# Mutations in an antibody Fv against a bacterial nucleoid DNA-binding protein

The target was a bacterial nucleoid DNA-binding protein: MNKQELLEAVASQTGTSKSAAEESINAVLATVLTEVSAGHAVQLIGFGTFGRGERAARTGRNPQTGEAVDIAAAKTVKFTAGKAFKDAVNAS

The starting Fv, with heavy (H:) and light (L:) chains each numbered sequentially, was: VH: QITLKESGPTLVKPTQTLTLTCTVSGFSSKGYEDHWIRQPPGKALEWLGVIFPFIITLYNAAFMSRLTITKDNSKNQVVLTMNNMDPVDTATYYCARAEVGRREIEYWGQGTLVTVSS VL: DIQMTQSPSSLSASVGDRVTITCKASQDIEKRLAWYQQKPGKAPKLLIYDASSRYTGVPDRFSGSGYGTDFTFTISSLQPEDIATYFCQQYRSFRGTFGQGTKLEIK

Predicted starting complex, target first:
Amino acid sequence: MNKQELLEAVASQTGTSKSAAEESINAVLATVLTEVSAGHAVQLIGFGTFGRGERAARTGRNPQTGEAVDIAAAKTVKFTAGKAFKDAVNAS
Amino acid sequence: QITLKESGPTLVKPTQTLTLTCTVSGFSSKGYEDHWIRQPPGKALEWLGVIFPFIITLYNAAFMSRLTITKDNSKNQVVLTMNNMDPVDTATYYCARAEVGRREIEYWGQGTLVTVSS
Amino acid sequence: DIQMTQSPSSLSASVGDRVTITCKASQDIEKRLAWYQQKPGKAPKLLIYDASSRYTGVPDRFSGSGYGTDFTFTISSLQPEDIATYFCQQYRSFRGTFGQGTKLEIK
């Protein structure tokens, strides 16, 4: 299911126009993006938590030359599924 | 350093469609949100809409029926399309850029004056 | 929509004076407020973000304060190059709204 199919499904399930469903879905996506980018979590109880993680700086190797290179710290995106969601998926 | 420049027509007739292109120059590894904002002569700034990464858009409700913002990452361009122009839409149009997460507008284009008249 | 009410609409002051401009939000925006400087015929420039943080390269005569609904922008000692229109913007919501602006003139 791609984004267009999701929007059609949501519009159908709520009895709204595709345009109204798109506005709501885009606002949800934008909110999650901006909150996680700011270092805040978005917690949906029972469903899961969107958060920002970090990977520490480290030393690696250039795969072409074998020379040591410094790998900078990076910010990561993570989703941690809630227990209810995991249980539902496993039961199916 | 990031710079933004608006380009497009400066004179548009009523009912025509306006298309403005914002060309973004400069390198950054950060994620950005890009805004279109206008300023009618002698009046306050008015927010039109925003585009986020992965083609997520939000619009000012007053313009939403005639406004489209698109992004071409291969050309570093953000495009505003505004249908059914009217003389009240005469304004200087700015593209503007904010870092996702912080959201204050860090970079503004120089603006382009669009006049809507017969 | 969150309304931003800015005052005064215009201000005339002498070089060296302390200048104060205020913005009020119609609802709680926490610290999500920026101040911009716009010179005639030019694009706005960011001065202050998050109510009180100076943007890179902004002289320390420019400062901001506030939280919630009431915000203040201050120029501690007015310089000739500070002639501009100043305005605030809230970005608590995606539909960022702007104050009407304050035109600052030098006597």

All structures and binding effects described here were inferred by computation, and none was measured.

Mutant 1. Grafting H:R103I onto the starting design, the first parent, loosened its predicted grip on the target. H:R103, in CDR-H3, had rested against T34 in a target helix, whereas the mutant could not be placed on the target reliably. Arginine can pack with its long stem as well as offer a charge, and the shorter, branched isoleucine may have lacked the reach. The parent was kept.

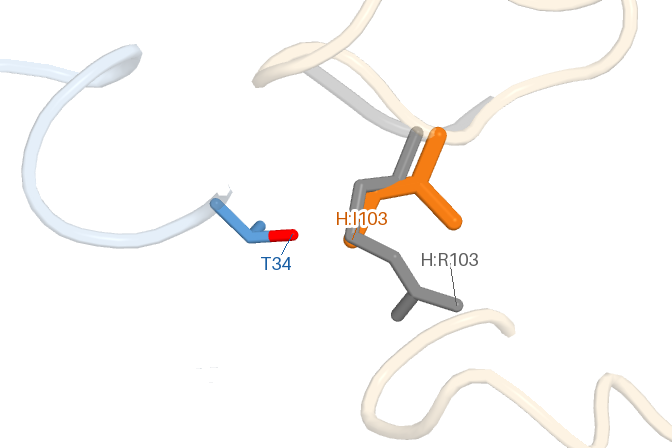
H:R103I beside target T34, with the old side chain in gray, the new one in orange and the target in blue. Each close-up shows one of several predicted models, with close polar atoms joined by dashes; the text goes by what most predictions agree on, which may be fewer bonds.

Mutant 2. Taken alone, H:F52A was predicted to bind less tightly than the parent. The ring of H:F52, in CDR-H2, had lain against target A30 and L33, a nonpolar patch on neighboring helical turns. No dependable complex emerged for the mutant, but trimming the ring to a methyl group probably left that patch poorly covered. Phenylalanine stayed.

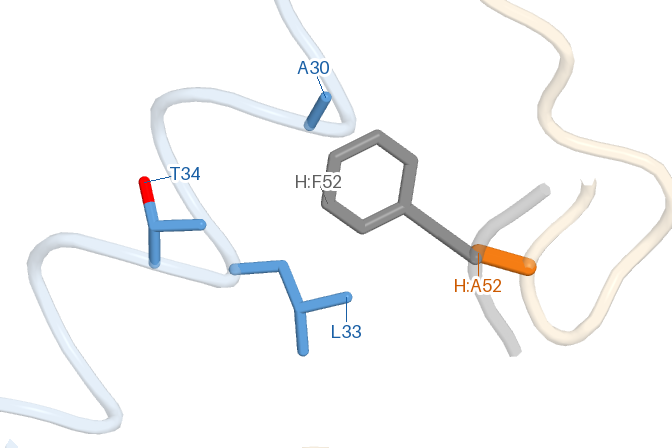
H:F52A with target A30, L33 and T34.

Mutant 3. With H:P53F/H:I56N in place, predicted binding fell sharply. In the parent's CDR-H2, H:P53 had only grazed target L33, while H:I56 had packed against target N26 and L29. The mutant's position on the target was uncertain. Replacing proline may have reshaped the loop, and asparagine may have suited the nonpolar L29 poorly, but these effects could not be separated here. Neither mutation was kept.

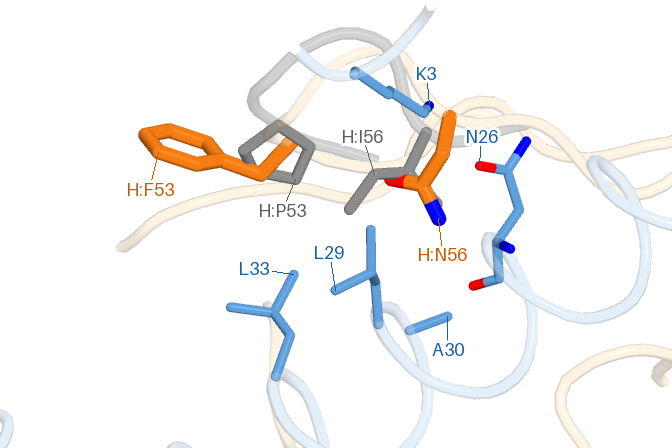
H:P53F/H:I56N overlaid on the parent's pose, with target K3, N26, L29, A30 and L33.

Mutant 4. For H:L58V/H:R103K, the computed change in binding was a large decrease. H:L58, in CDR-H2, had contacted target N26 and A27, and H:R103 had contacted target T34. The mutant gave no trustworthy structure for comparison. Both mutations preserved chemical class but shortened the side chain, so lost reach at either site was a plausible cause. The parent remained unchanged.

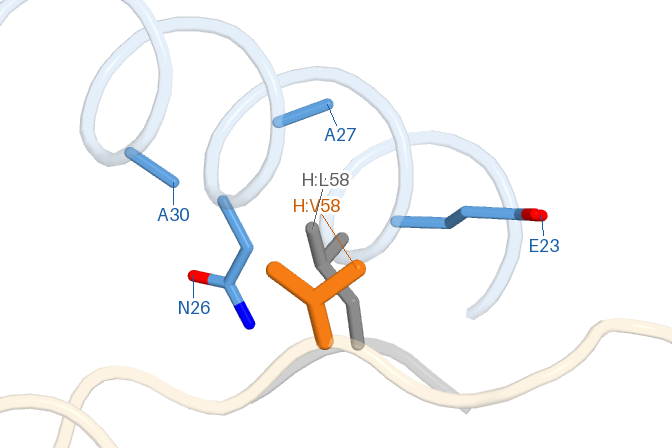
H:L58V with target E23, N26, A27 and A30.

Mutant 5. The pair H:F52H/H:V100I was modelled as strongly unfavorable for binding. H:F52 had covered target A30 and L33, and H:V100, in CDR-H3, had met target L33 and T34. The mutant's contacts could not be assigned with confidence. A more polar ring and a bulkier aliphatic group may have disturbed the packing around L33, though their shares of the loss were unknown. Both were discarded.

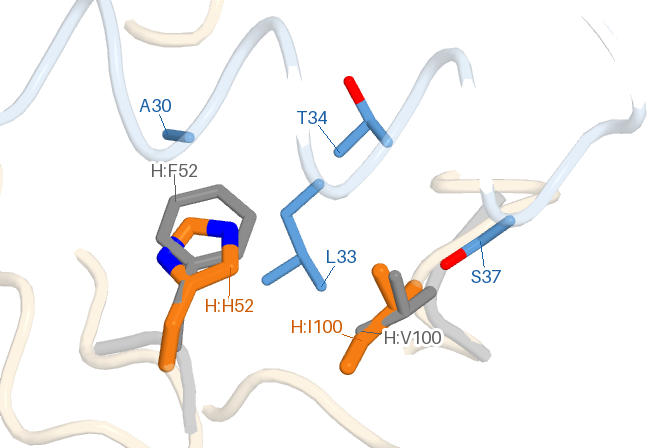
H:F52H/H:V100I with target A30, L33, T34 and S37.

Mutant 6. Introducing H:L58Y/L:F94W greatly weakened the parent's predicted hold. H:L58 had sat against target N26 and A27, and L:F94, in CDR-L3, against target A30, T31 and T34. No convincing bound arrangement was found for the mutant. Each replacement added bulk and a polar group, either of which might have been hard to accommodate against the helix. The pair was dropped, with neither mutation singled out as the cause.

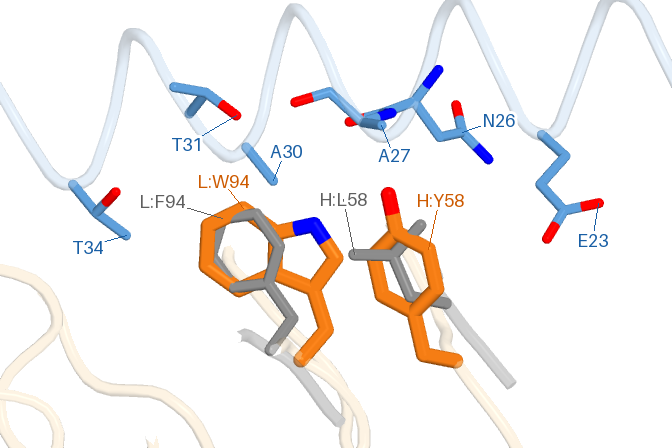
H:L58Y/L:F94W with target E23, N26, A27, A30, T31 and T34.

Mutant 7. On its own, H:T57Q was expected to bind about as tightly as the parent. H:T57, in CDR-H2, had made a backbone hydrogen bond to target N26, and glutamine made the same bond. A main-chain contact can survive a change of side chain, which probably explained the tolerance. With no clear advantage to glutamine, threonine was retained.

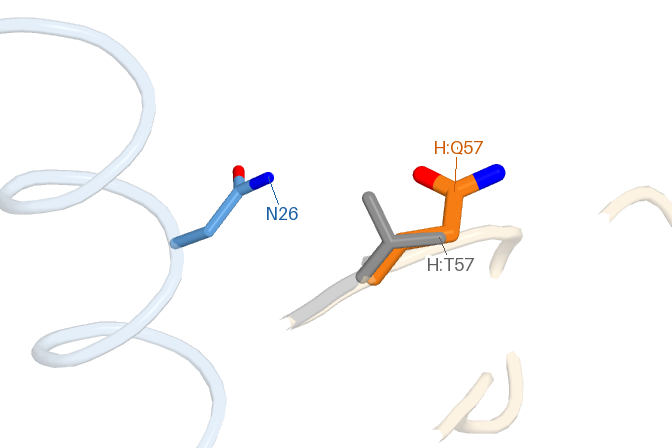
H:T57Q with target N26.

Mutant 8. With H:G101S in place, predicted binding rose. Glycine at this CDR-H3 position had only brushed target T34, S37 and A38, whereas serine packed against S37. Elsewhere, L:R95 gained a salt bridge to target E23, and H:V100 lost its contact with target T34. A small polar side chain plausibly suited the small polar S37, although the new charge pair may also have contributed. This mutant became the parent.

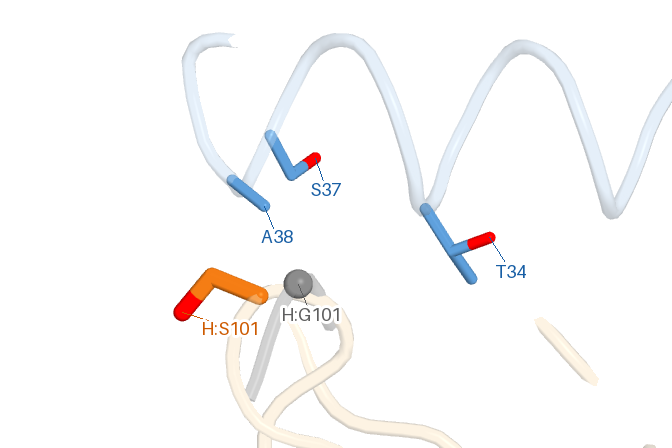
H:G101S with target T34, S37 and A38.

Mutant 9. The computed effect of H:F52N/H:T57S was a decrease in binding. H:N52 still touched target L33 but no longer A30, and H:S57 only skimmed target N26, without the earlier backbone hydrogen bond. H:L58 also lost target A27. In CDR-H3, H:V100 gained a backbone hydrogen bond to target T34 and H:S101 reached target A38, but these gains apparently did not offset the losses in CDR-H2. Neither mutation was carried forward.

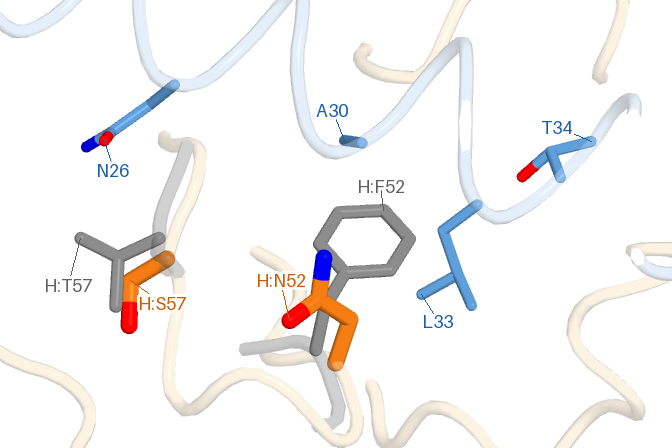
H:F52N/H:T57S with target N26, A30, L33 and T34.

Mutant 10. The combination H:F52L/H:S101V was predicted to be highly unfavorable for binding. H:F52 had packed against target A30 and L33, and H:S101 against target S37, but the mutant could not be positioned reliably. Leucine may have been a poor substitute for a flat ring, or branched valine may have crowded the space that serine occupied. The parent stood.

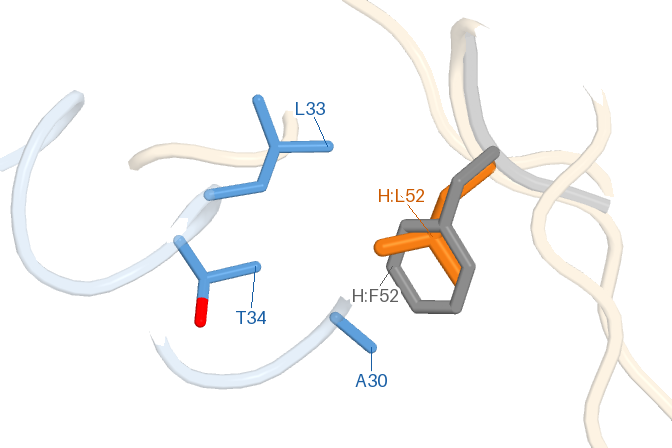
H:F52L with target A30, L33 and T34.

Mutant 11. Grafting H:L58F onto the parent improved its predicted grip. Phenylalanine kept leucine's contacts with target N26 and A27 and extended to A30. Alanines leave a shallow surface on a helix, which a broad ring may have covered better. The gain came even though H:F52 lost its packing against target A30 and L33, and H:T57 lost its backbone hydrogen bond to target N26. The earlier tyrosine at H:58, tested only alongside L:F94W, had therefore been no verdict on aromatic rings here. This mutant became the parent.

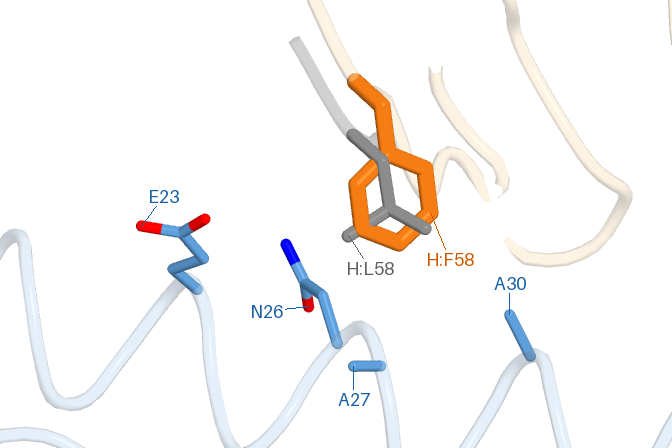
H:L58F with target E23, N26, A27 and A30.

Mutant 12. Taken alone, H:I56N was expected to bind less tightly than the parent. Isoleucine had touched both target N26 and L29. Asparagine still packed against N26 and added a hydrogen bond to its backbone, but it lost L29. Meanwhile, H:F52 regained target A30. The new bond seemed a poor trade for nonpolar packing, perhaps because an amide must give up bonds to water on entering an interface. Isoleucine was kept.

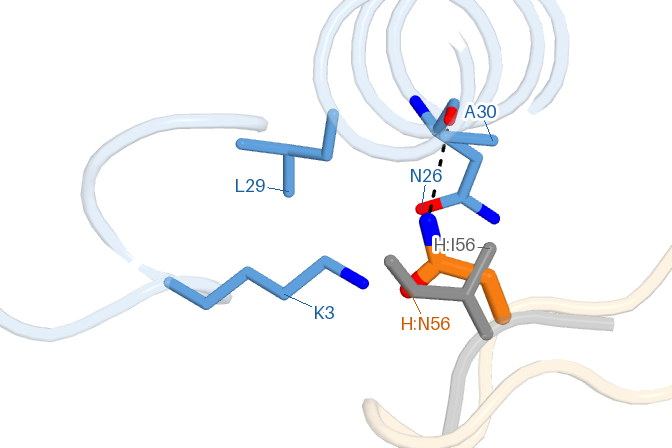
H:I56N with target K3, N26, L29 and A30.

Mutant 13. With H:I56T in place, modelled binding fell. Threonine preserved the contact with target N26 but not the one with L29. It branches like isoleucine, yet is shorter and more polar. Both single mutations at H:56 thus lost the same contact and fared worse, suggesting that nonpolar reach to L29 was what mattered. The parent was unchanged.

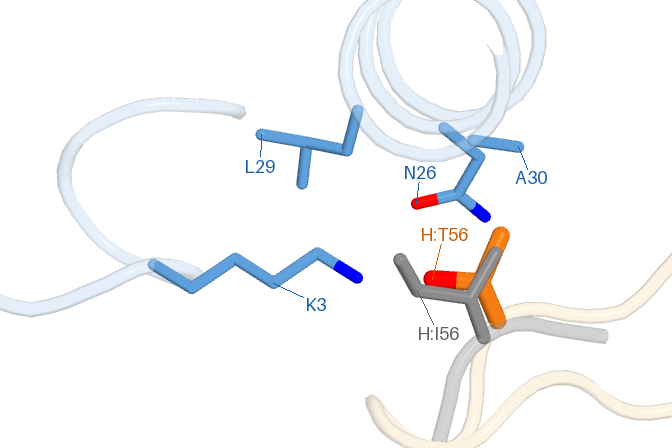
H:I56T with target K3, N26, L29 and A30.

Mutant 14. For H:V100I, the predicted change in binding was a decrease. Valine had rested against target L33. Isoleucine kept that contact and added target S37, while H:F52 gained target T34. These contacts did not explain the loss. The extra carbon might have strained the fit near S37, where H:S101 already sat, but that was conjecture. Valine stayed.

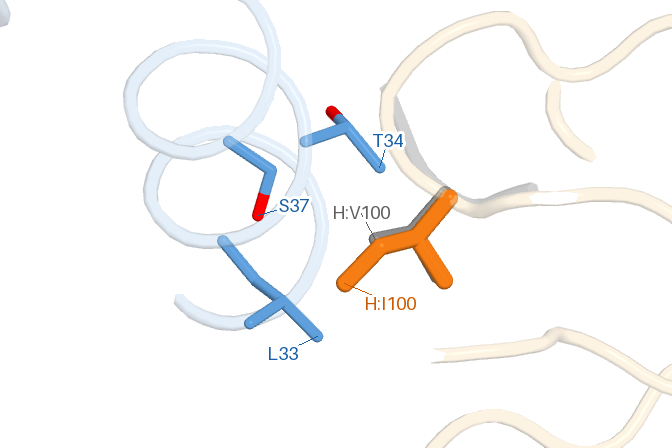
H:V100I with target L33, T34 and S37.

Mutant 15. The pair H:K30N/H:I55D was computed to be favorable for binding. Neither H:30, in CDR-H1, nor H:55, in CDR-H2, made a lasting contact with the target before or after, so direct contacts offered no explanation. Removing a positive charge and adding a negative one may have altered longer-range electrostatics or loop shape. Neither mutation could be credited alone, and both passed into the new parent.

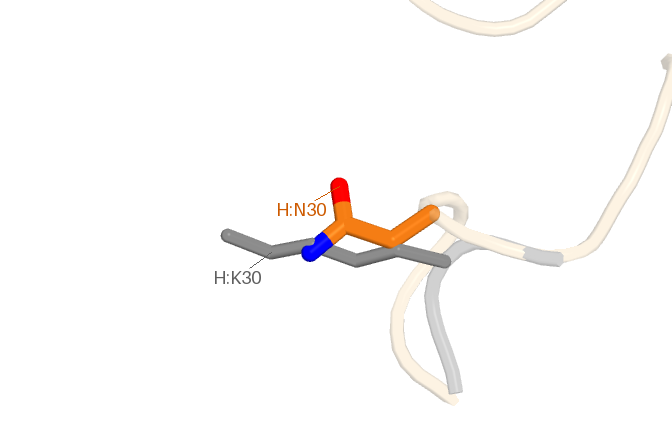
H:K30N, with no target residue near enough to be drawn.

Mutant 16. Adding L:R95Y to the parent left its predicted hold about the same. In CDR-L3, arginine's salt bridge to target E23 gave way to a hydrogen bond from tyrosine, and L:F94 gained a contact with target A27. The glutamate apparently accepted a neutral donor in place of a charged partner, possibly helped by the added packing. Arginine was retained.

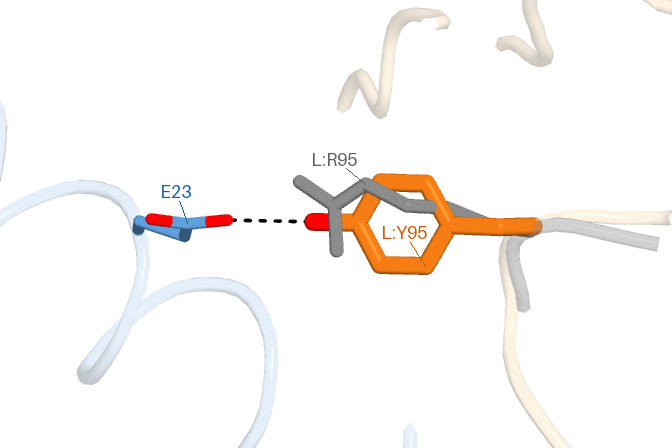
L:R95Y with target E23.

The best design overall was mutant 15, which carried H:K30N/H:I55D/H:L58F/H:G101S. It was predicted to bind far better than the start, and its interface was modelled with moderate confidence.

Its sequence was: VH: QITLKESGPTLVKPTQTLTLTCTVSGFSSNGYEDHWIRQPPGKALEWLGVIFPFDITFYNAAFMSRLTITKDNSKNQVVLTMNNMDPVDTATYYCARAEVSRREIEYWGQGTLVTVSS VL: DIQMTQSPSSLSASVGDRVTITCKASQDIEKRLAWYQQKPGKAPKLLIYDASSRYTGVPDRFSGSGYGTDFTFTISSLQPEDIATYFCQQYRSFRGTFGQGTKLEIK

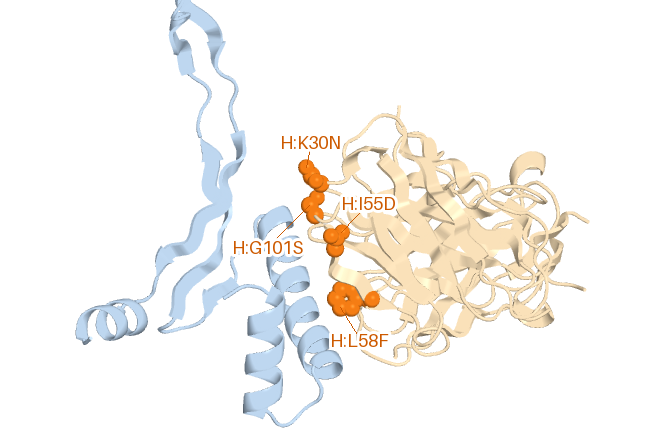
The whole final complex, with the target in pale blue, the binder in pale orange and the side chains that differ from the start as orange spheres.

Taken together, the predictions favored a binder that covered the target's helical surface from N26 to T34 with closely fitted nonpolar side chains. They preferred phenylalanine over leucine at H:58, against target N26, A27 and A30, and isoleucine at H:56, where it reached target L29. H:P53, H:F54 and H:V100 gathered around target L33, and L:F94 covered target A30 and T31. H:F52 and the long H:R103 met target T34 in the final model, and every mutant that replaced either fared worse, although most of those carried a second mutation.

At the ends of this patch, the predictions favored polar partners: a small serine at H:101 against target S37, and a salt-bridging or hydrogen-bonding side chain at L:95 for target E23. They also favored H:N30 and H:D55 as a pair, for reasons the contacts did not reveal, and tolerated glutamine at H:57. The changes to avoid, by these predictions, were removing the ring at H:52, placing small polar residues at H:56, enlarging H:V100 to isoleucine and shortening H:R103 to isoleucine.